# Reshaping a helical minibinder against an AraC family protein from Sharpea

The target is an AraC family ligand binding domain-containing protein from Sharpea, possibly just one domain of it: MLSQAILEKLLAFSDEEIDALNGKVNIDRSIYLDDEETIDARKILDEGALIGVRKHTRFMSYPAHKHNYIELMYVYSGTMTTTIDDHDIHLKTGQLLLVNQAIKHSIAPSGENDIIFNFIIKQEMLSFLSSVMGSEYKLNDFIFHSLYSSENI

The starting design is an 83-residue minibinder: MSESIDEILLKYFEGGDDDDARAFLGVIYILAESAKRYGGKEAEKYLKKLEKIIREYKEYFDEEEAEDLIAFIKSDENYRKKQ

Computed backbone of the complex, before any changes:
């Protein structure tokens, strides 16, 4: 069990989450490249940063998109459903999914108790990340090893 | 002394993007936790690989944070199971 102080911080509603609960969902298009389907790391990370973490915004869906960076989604608590090529992937507590730059995906709305962290890893870190991840490890039944290899999705 | 994966994630969440090394220790931490839950000889090899990588890049990481993560990797603990 997390300390009460830590849990309260993780469960507190952001302004975006409050808006979503009130039916006011806006997908921020300013963080996209001109193709309107690719999220640009340079528009969400501070200048010079190579890696960042964001807490996933609950209660809203995310339309199909991709990134010019690698995203590692980690379910700290609860569940998350993402869809790749019409296949639903249901992640549970403690599971993770790595999505490379080629993978277009959408995300179903998560609920109040769903705590998911998204790591944003710029391509400059690819050799380090490749050393760490290893595409051949079977860490979990629900983990997709969509690393730099064309063998996965 | 030893930090849980939750404390590492919360620390970075509140700190934003101003510490690439801490964020990357966070990535290594969730990989290590996942390997510990998976178990077996393959997971043990992967955990040793993660320790080696942390030591190889030790000048990049904060020393105390890196040593705490190495201690977690080498322990029999899985913090998620103890909560």
């Amino acid at each position: 069990m997390l300390s009460q102080a830590i849990l309260e911080k993780l469960l507190a509603f952001s302004d975006e989450e409050i808006d979503a609960l009130n039916g006011k969902v806006n997908i921020d298009r300013s963080i996209y490249l001109d193709d309107e389907e690719t999220i640009d790391a340079r528009k969400i990370l501070d200048e010079g940063a190579l890696i960042g973490v964001r807490k996933h915004t609950r209660f809203m869906s995310y339309p199909a998109h991709k990134h010019n960076y690698i995203e590692l989604m980690y379910v700290y608590s609860g569940t998350m459903t993402t869809t790749i090529d019409d296949h639903d992937i249901h992640l549970k507590t403690g599971q993770l999914l790595l999505v490379n730059q080629a993978i277009k995906h959408s995300i179903a709305p998560s609920g109040e108790n769903d705590i998911i962290f998204n790591f944003i890893i710029k391509q400059e870190m690819l050799s380090f990340l490749s050393s760490v991840m290893g595409s051949e490890y079977k860490l979990n039944d629900f983990i997709f090893h969509s690393l730099y290899s064309s063998e996965n999705i | 002394m030893s930090e849980s994966i939750d404390e590492i994630l919360l620390k970075y969440f509140e700190g934003g993007d101003d510490d690439d090394a801490r964020a990357f220790l966070g990535v290594i931490y969730i990989l290590a936790e996942s390997a510990k839950r998976y178990g077996g000889k393959e997971a043990e090899k992967y955990l040793k690989k993660l320790e080696k990588i942390i030591r190889e890049y030790k000048e990049y990481f904060d020393e105390e944070e890196a040593e705490d993560l190495i201690a977690f990797i080498k322990s029999d603990e899985n913090y998620r199971k103890k909560q």

The site spans target strands carrying Ile51, Tyr74, Tyr76, Phe117 and Phe119, with Ile6 on a helix to one side and Phe128 and Val132 on a helix to the other. The binder lays its second helix across the strands, flanked by its first and third. All structures and binding effects here are model predictions, and experiments might show something different.

Each candidate adds replacements to the parent, meaning the best design so far.

## 1. Y12K/R37H

Is the Y12K/R37H variant predicted to bind more poorly or more strongly than its parent? Far more poorly, and the model cannot place it reliably.

In the parent, binder Tyr12 only grazes target Val53, while binder Arg37 hydrogen-bonds to the backbone of target Gly94. Histidine may be too short for that bond, and lysine may be unwelcome beside a hydrophobic strand, but the two effects cannot be separated.

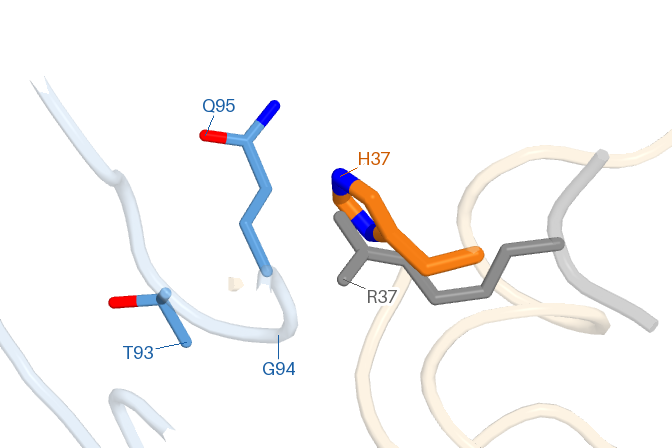
R37H near target Thr93, Gly94 and Gln95, with the old side chain gray, the new one orange and target residues blue. These views use one predicted model apiece and draw its polar contacts as dashes; only those that persist from model to model count as bonds in the text.

## 2. S34A/Y38E

Does S34A/Y38E tend to improve or spoil predicted binding? It seems to do neither, so the parent stays.

On the binder's second helix, Ala34 gives up serine's faint touch on target Leu96. Glu38 reaches target Leu139, where tyrosine has no lasting contact. Neither position appears to contribute much at this stage.

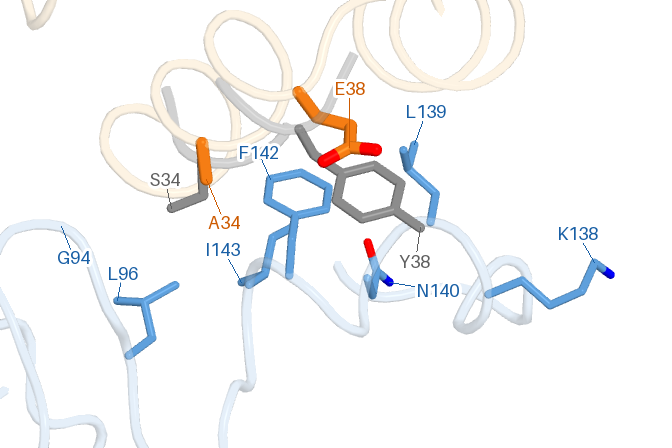
S34A and Y38E near target Gly94, Leu96, Leu139 and Phe142.

## 3. Y12I/I53T

Can Y12I/I53T be regarded as beneficial for engaging the target? Yes, the prediction improves, and this candidate becomes the parent.

Binder Ile12 brushes target Val53 much as tyrosine does. On the third helix, the smaller Thr53 rests against target Val132, whereas isoleucine meets target Phe128. The binder shifts, and its loop residue Asp18 settles against target Asp46 with backbone hydrogen bonds, while binder Asp17 loses a salt bridge to target Arg54. The gain may come from this reseating, though neither replacement can claim it alone.

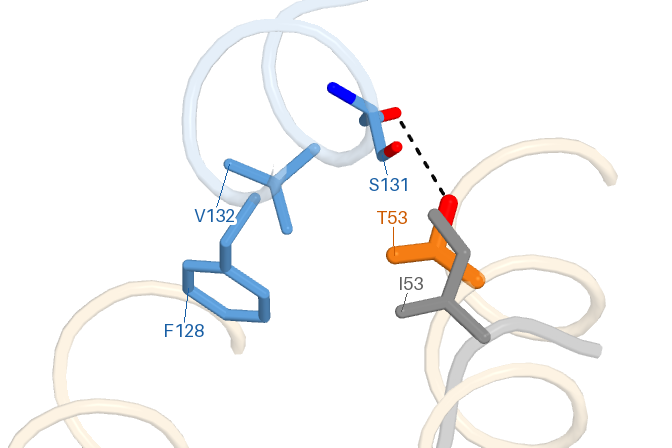
I53T beside target Phe128, Ser131 and Val132.

## 4. D18T/V27R

Is the D18T/V27R variant expected to bind more weakly than the parent, or more tightly? Far more weakly, with no dependable placement on the target.

The parent's Asp18 bonds to the backbone of target Asp46 and pairs with target Arg54, a salt bridge that threonine cannot make. Its Val27 sits against target Leu72 and Phe119, where a long, charged arginine would probably be costly to bury. Either change could be responsible.

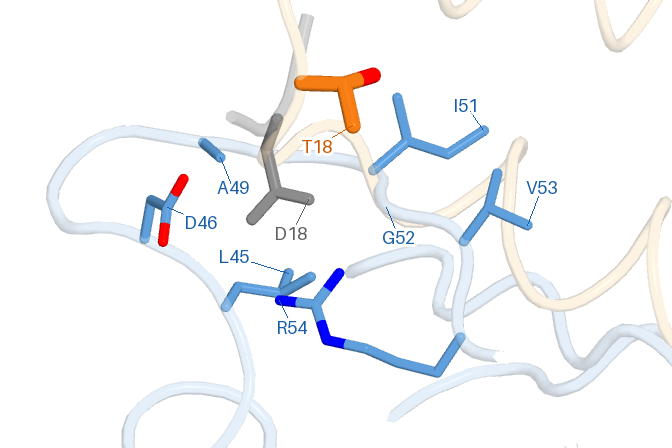
D18T, overlaid on the parent's pose, near target Leu45, Asp46, Ala49 and Arg54.

## 5. F24L/I30V/K49R

Does F24L/I30V/K49R help or hurt in the model? It helps, and all three replacements pass into the new parent.

Binder Leu24 keeps phenylalanine's contacts with target Ile51, Met125 and Phe128. Binder Val30 stays on target Tyr74 and Phe119 but trades Leu72 for Leu96. Binder Arg49 hydrogen-bonds to the backbone of target Ser131, which lysine only skims. Farther along, binder Ser34 and Arg37 gain contact with target Leu96 and Thr93, respectively. Slimmer hydrophobic side chains may let the second helix settle more snugly, but the credit belongs to the set.

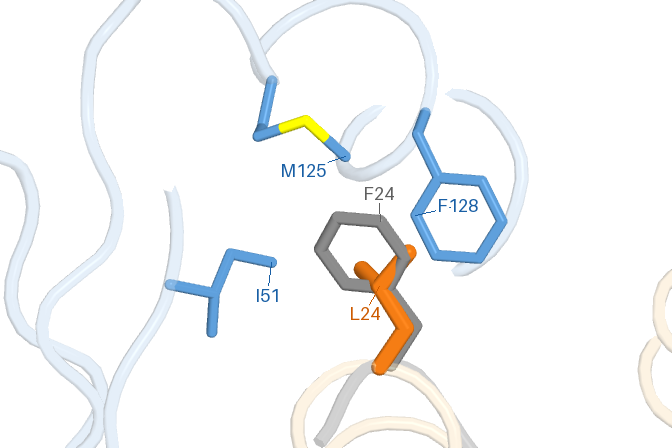
F24L among target Ile51, Met125 and Phe128.

## 6. L10F/L24Y

Can L10F/L24Y be counted as a benefit? No, it is predicted to be severely detrimental.

Binder Phe10 extends leucine's contact with target Ile6 to target Lys9 and Leu10. Binder Tyr24, however, keeps only target Phe128, losing Ile51 and Met125, and binder Asp18 lets go of target Asp46. Since this patch accepts both phenylalanine and leucine at binder position 24, tyrosine's hydroxyl is a plausible culprit, although the added bulk at position 10 may matter too.

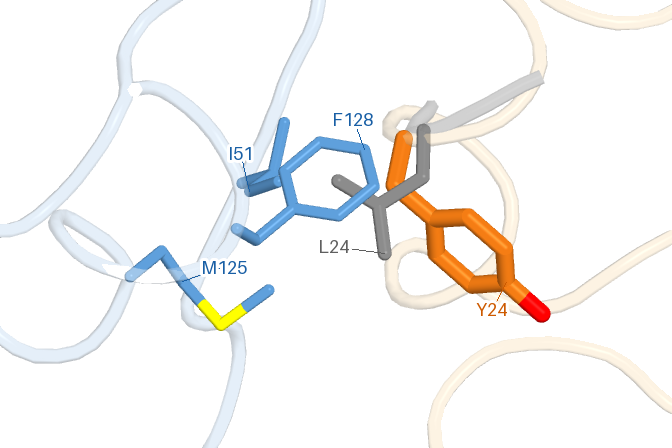
L24Y with target Ile51, Met125 and Phe128.

## 7. D20Y/Y38V

Does the D20Y/Y38V variant come out weaker or stronger than the parent? Its predicted binding is much weaker.

Binder Asp20 hydrogen-bonds to the backbone of target Leu50 and Ile51, while tyrosine merely leans on Ile51. In this parent, binder Tyr38 lies along target Lys92, Gly94 and Gln95 and bonds to the Thr93 backbone. Valine holds none of these. The second helix thus appears to lose an anchor at each end.

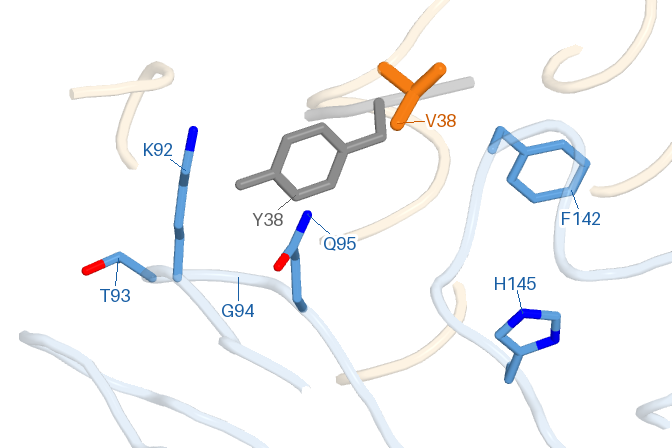
Y38V beside target Lys92, Thr93, Gly94 and Gln95.

## 8. E7D/S34K/A35Y

Does E7D/S34K/A35Y tend to improve or spoil the modelled interaction? It tends to spoil it.

Binder Asp7, like glutamate, hardly reaches target Ile6, and binder Tyr35 only skims target Leu139. Binder Lys34 keeps target Leu96 and adds Phe142, but loses serine's hydrogen bond to the Gly94 backbone. Binder Arg37 and Tyr38 also lose contacts with target Thr93, suggesting that the larger side chains crowd this end of the helix.

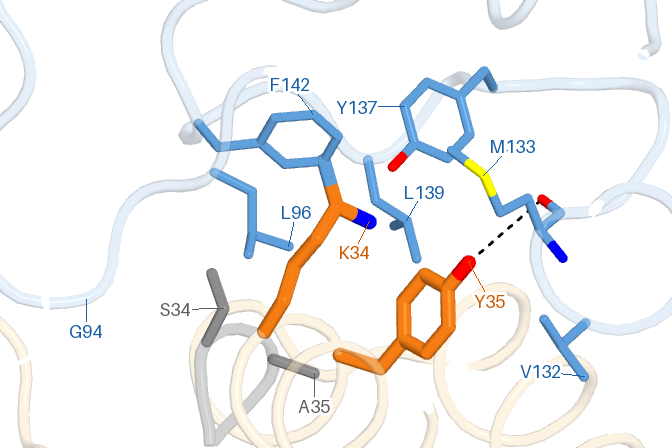
S34K and A35Y near target Gly94, Leu96, Leu139 and Phe142.

## 9. T53I/R80K

Is T53I/R80K beneficial for engagement of the target? No, the model finds it detrimental.

Binder Thr53 now touches both target Phe128 and Val132, and the restored isoleucine keeps only Val132. In the binder's tail, Arg80 hydrogen-bonds to target Tyr74 and the Tyr76 backbone, while lysine finds no stable partner. The result fits a preference for threonine at 53, but the tail change prevents a clean test.

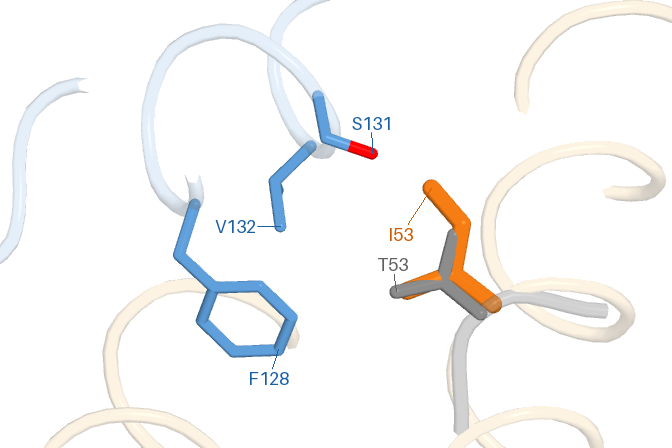
T53I next to target Phe128, Ser131 and Val132.

## 10. L31K/R49Q

Is the L31K/R49Q variant predicted to bind more poorly or more strongly? Neither: binding is comparable, and the parent is kept.

Binder Leu31 meets target Val132 and Met133. Lysine uses its hydrocarbon stem against target Leu96 and Val132, and also bonds to the Val132 backbone. Binder Gln49 drops arginine's bond to target Ser131, but binder Thr53 forms one, while binder Tyr46 loses its bond to target Val132. Gains and losses seem to cancel.

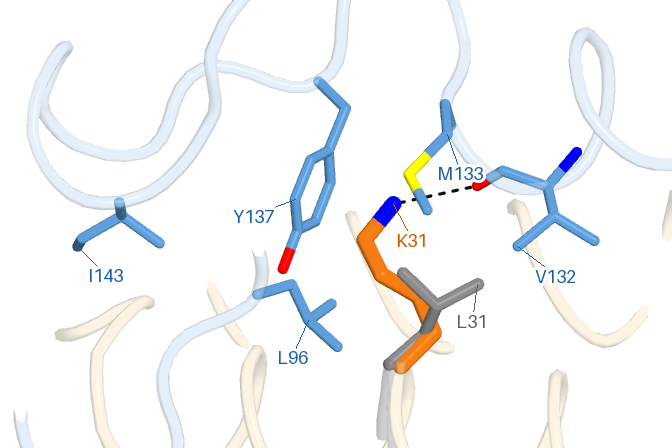
L31K near target Leu96, Val132 and Met133.

## 11. F13V/E77M/Y79M

Does F13V/E77M/Y79M improve or spoil predicted binding? It spoils it.

Binder Val13 still touches target Phe117, though presumably with less surface than phenylalanine. Binder position 77 has no steady contact either way, and Met79 loses tyrosine's contact with target Met1. Binder Arg49 also releases target Ser131. These changes do not point to a single cause.

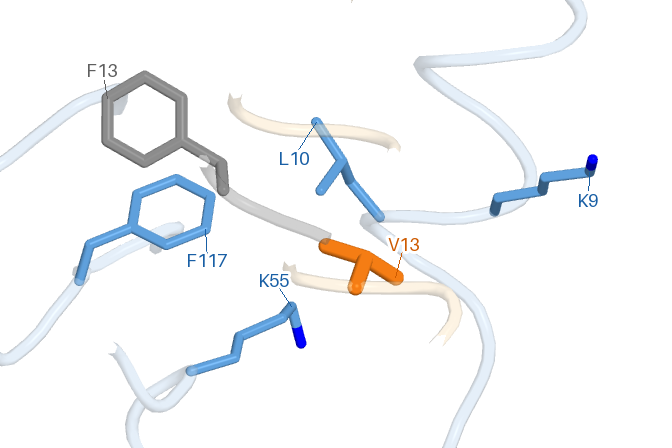
F13V near target Leu10 and Phe117, with the old binder overlaid on the new pose.

## 12. I12Q/E33G

Can I12Q/E33G be regarded as beneficial? No, it is highly detrimental in the model, which finds no convincing bound arrangement.

Glycine removes binder Glu33's hydrogen bond to target Tyr74 and may destabilize the second helix. Binder Ile12 has little contact with target Val53, yet both candidates with a polar residue there fare very badly. It might support the binder's own fold, though neither candidate isolates it.

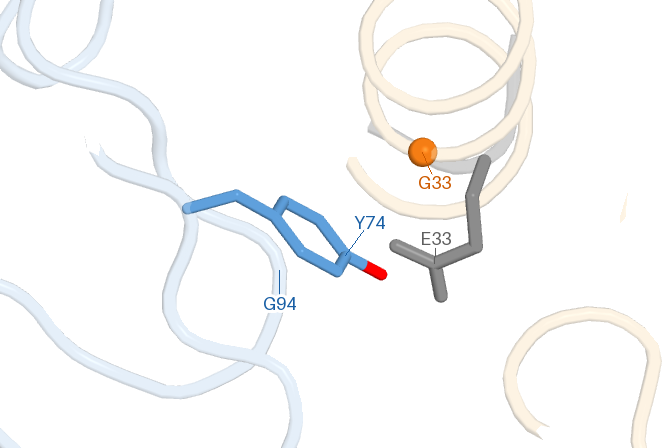
E33G, overlaid on the parent's pose, near target Tyr74 and Gly94.

## 13. L9I/R37A

Does the L9I/R37A variant fall behind the parent or move ahead? It falls behind in predicted binding.

Binder Ile9 gains target Tyr76 and Phe117, where leucine has no steady contact in this parent. But Ala37 loses arginine's contact with target Thr93, and binder Ser34 and Tyr38 loosen from target Leu96 and the Thr93–Gly94 turn. The losses around that turn probably outweigh the new packing.

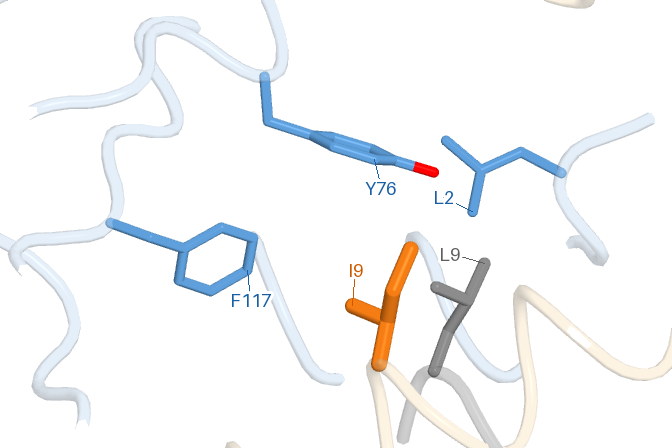
L9I with target Leu2, Tyr76 and Phe117.

## 14. R37E/R80M/K82R

Does R37E/R80M/K82R tend to help or harm? It tends to harm predicted binding.

Binder Glu37 leaves target Thr93. Binder Met80 moves against target Thr93 and Gly94, giving up arginine's hydrogen bonds, while Arg82 merely brushes target Leu2 and Ser3. Binder Glu33 loses its bond to target Tyr74, and binder Tyr38 again slips from the turn. Hydrophobic contact seems a poor substitute for this polar network.

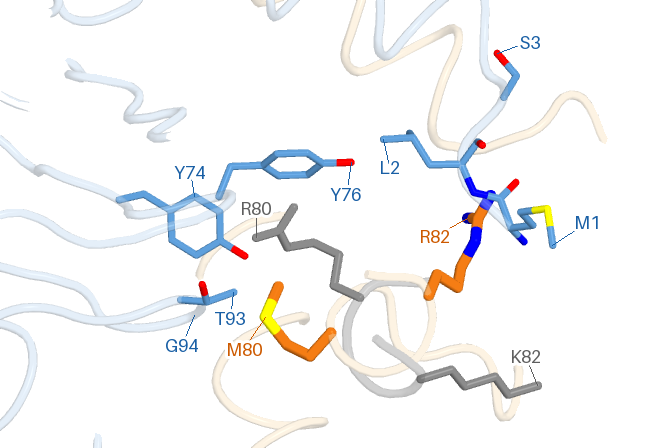
R80M and K82R near target Leu2, Tyr74, Tyr76, Thr93 and Gly94.

## 15. D6T/S34I

Is D6T/S34I good for engagement of the target? No, it is computed to be detrimental.

Binder Thr6 keeps target Ile6 but loses aspartate's contact with Leu2 and its bond to the Ser3 backbone. Binder Ile34 touches target Tyr74, Leu96 and Phe142, yet cannot make serine's bond to Gly94. As with lysine at 34, binder Tyr38 loses its bond to target Thr93, hinting that bulk here displaces neighbors.

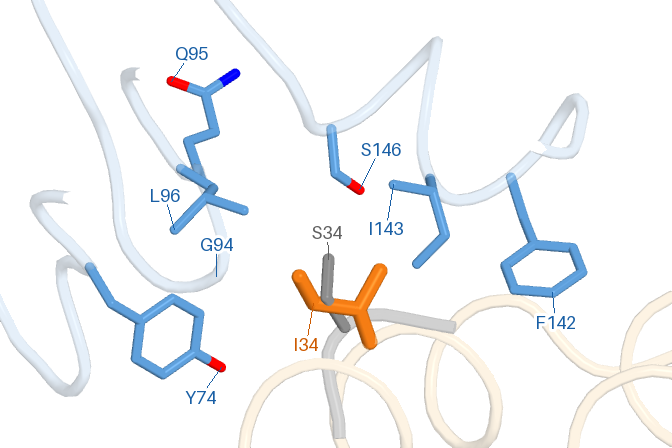
S34I among target Tyr74, Gly94, Leu96 and Phe142.

## 16. F13L/E77S/Y79R

Is the F13L/E77S/Y79R variant expected to bind worse or better than the parent? About the same, so it is not carried forward.

Binder Leu13 keeps target Phe117 and adds Val53 and Arg54. Neither Ser77 nor Arg79 holds the target, so tyrosine's contact with target Met1 looks dispensable. Binder Asp17 takes over from Asp18 against target Leu45 and Asp46, suggesting that the loop has more than one workable arrangement.

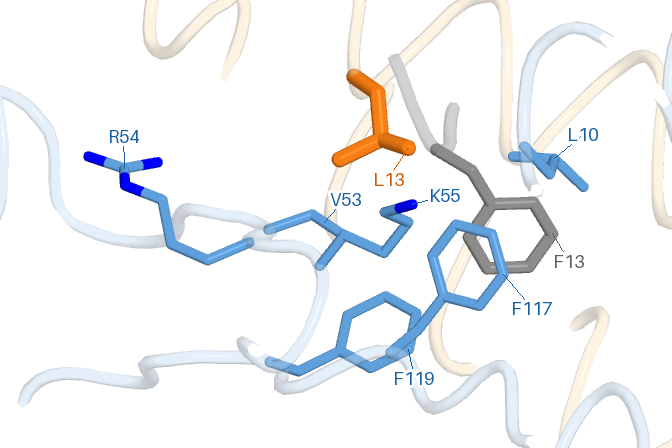
F13L beside target Val53, Arg54 and Phe117.

## 17. D20T/L50F/Y79D

Does D20T/L50F/Y79D improve or spoil the prediction? It spoils it badly.

Binder Thr20 keeps aspartate's bond to the target Leu50 backbone but not the one to Ile51, and binder Asp18 loses a bond to target Asp46. Binder Phe50 meets target Val132 just as leucine does, and Asp79 leaves target Met1. Together with candidate 7, this suggests that Asp20 matters, though the bulkier Phe50 could also strain the binder.

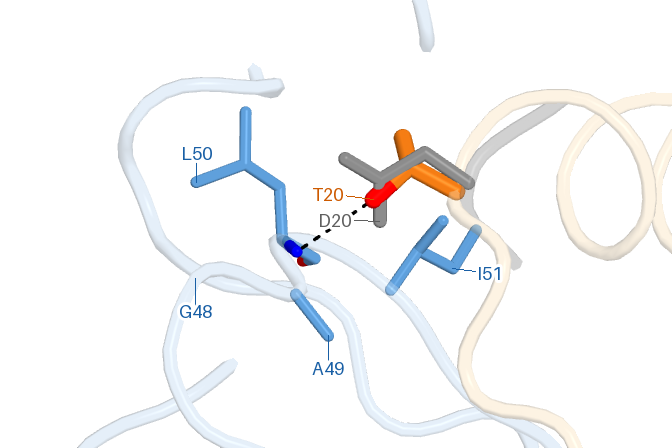
D20T beside target Ala49, Leu50 and Ile51.

## 18. L10V/A23P/R80A

Can L10V/A23P/R80A be considered beneficial? No, the predicted loss is large.

Binder Val10 retains target Ile6, while Ala80 gives up arginine's bonds to target Tyr74 and Tyr76. Binder Pro23 keeps alanine's contact with target Ile51 and adds Gly52. Proline lacks a backbone NH, however, and may distort the start of the second helix, which would fit nearby binder Asp18 losing target Asp46.

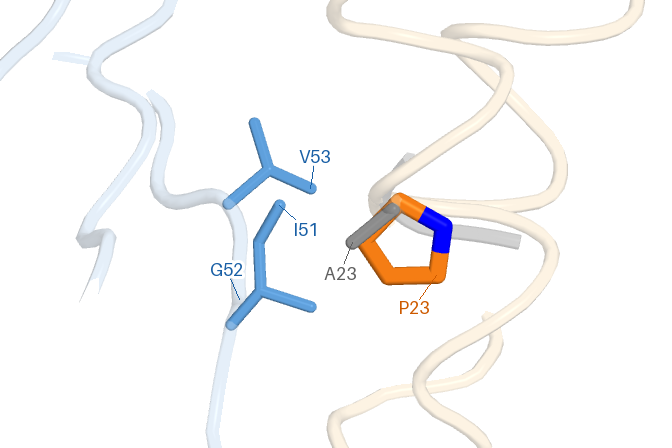
A23P against target Ile51, Gly52 and Val53.

## 19. L9N/E33D/R80N

Is the L9N/E33D/R80N variant predicted to bind more poorly or more strongly than the parent? Binding is comparable, and the parent stands.

Binder Asn9 picks up target Leu2, where leucine has no steady partner. The shorter Asp33 preserves glutamate's bond to target Tyr74 and adds packing with Tyr74 and Tyr76. Binder Asn80 loses arginine's contacts with those same tyrosines, so Arg80 is not essential, perhaps because Asp33 compensates.

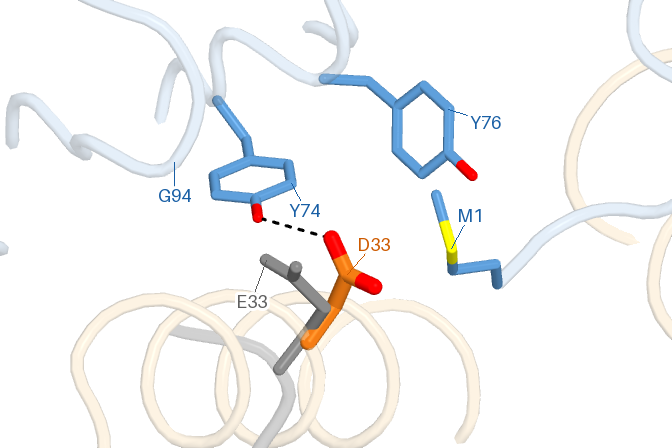
E33D near target Tyr74, Tyr76 and Gly94.

## What this target wants from a binder

The best design is candidate 5, which carries Y12I/F24L/I30V/K49R/I53T: MSESIDEILLKIFEGGDDDDARALLGVIYVLAESAKRYGGKEAEKYLKRLEKTIREYKEYFDEEEAEDLIAFIKSDENYRKKQ

It is predicted to bind far better than the starting design, and its modelled interface is confident.

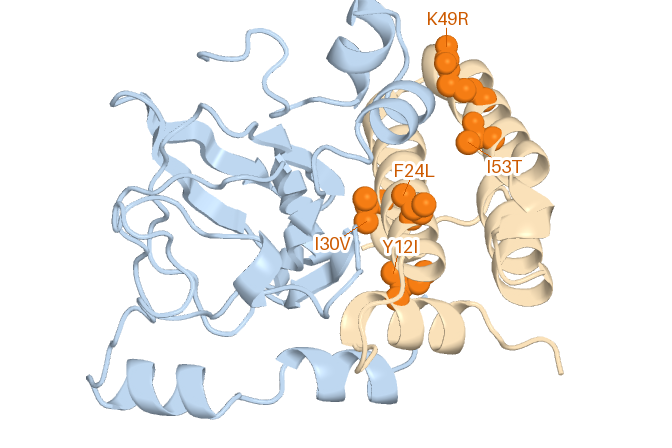
The final complex, with the target pale blue, the binder pale orange and side chains that differ from the start as orange spheres.

The predictions favor a hydrophobic face of modest side chains on the binder's second helix. Ala23 and Leu24 cover target Ile51, with Leu24 also reaching Met125 and Phe128, while Val27 and Val30 meet target Phe119. On the first helix, phenylalanine or leucine at 13 suits target Phe117. On the third, Tyr46, Leu50 and a small Thr53 gather around target Val132.

Around this core, the model favors polar side chains that grip exposed target backbone. Binder Asp6 bonds to target Ser3, Asp18 to Asp46, and Asp20 to Leu50 and Ile51. A small Ser34, a long Arg37 and an aromatic Tyr38 hold the target's Thr93–Gly94 turn, and an acidic residue at 33 bonds to target Tyr74. Binder positions 31, 49, 79 and 80 can vary in some combinations.

The predictions argue against polar residues at binder position 12, arginine at 27, tyrosine at 24, bulk at 34, proline or glycine in the second helix, and giving up Asp20 or Arg37. Each warning is an inference from replacements made in groups. Across the candidates, extra hydrophobic contact tends not to pay when it costs the hydrogen bonds around the rim.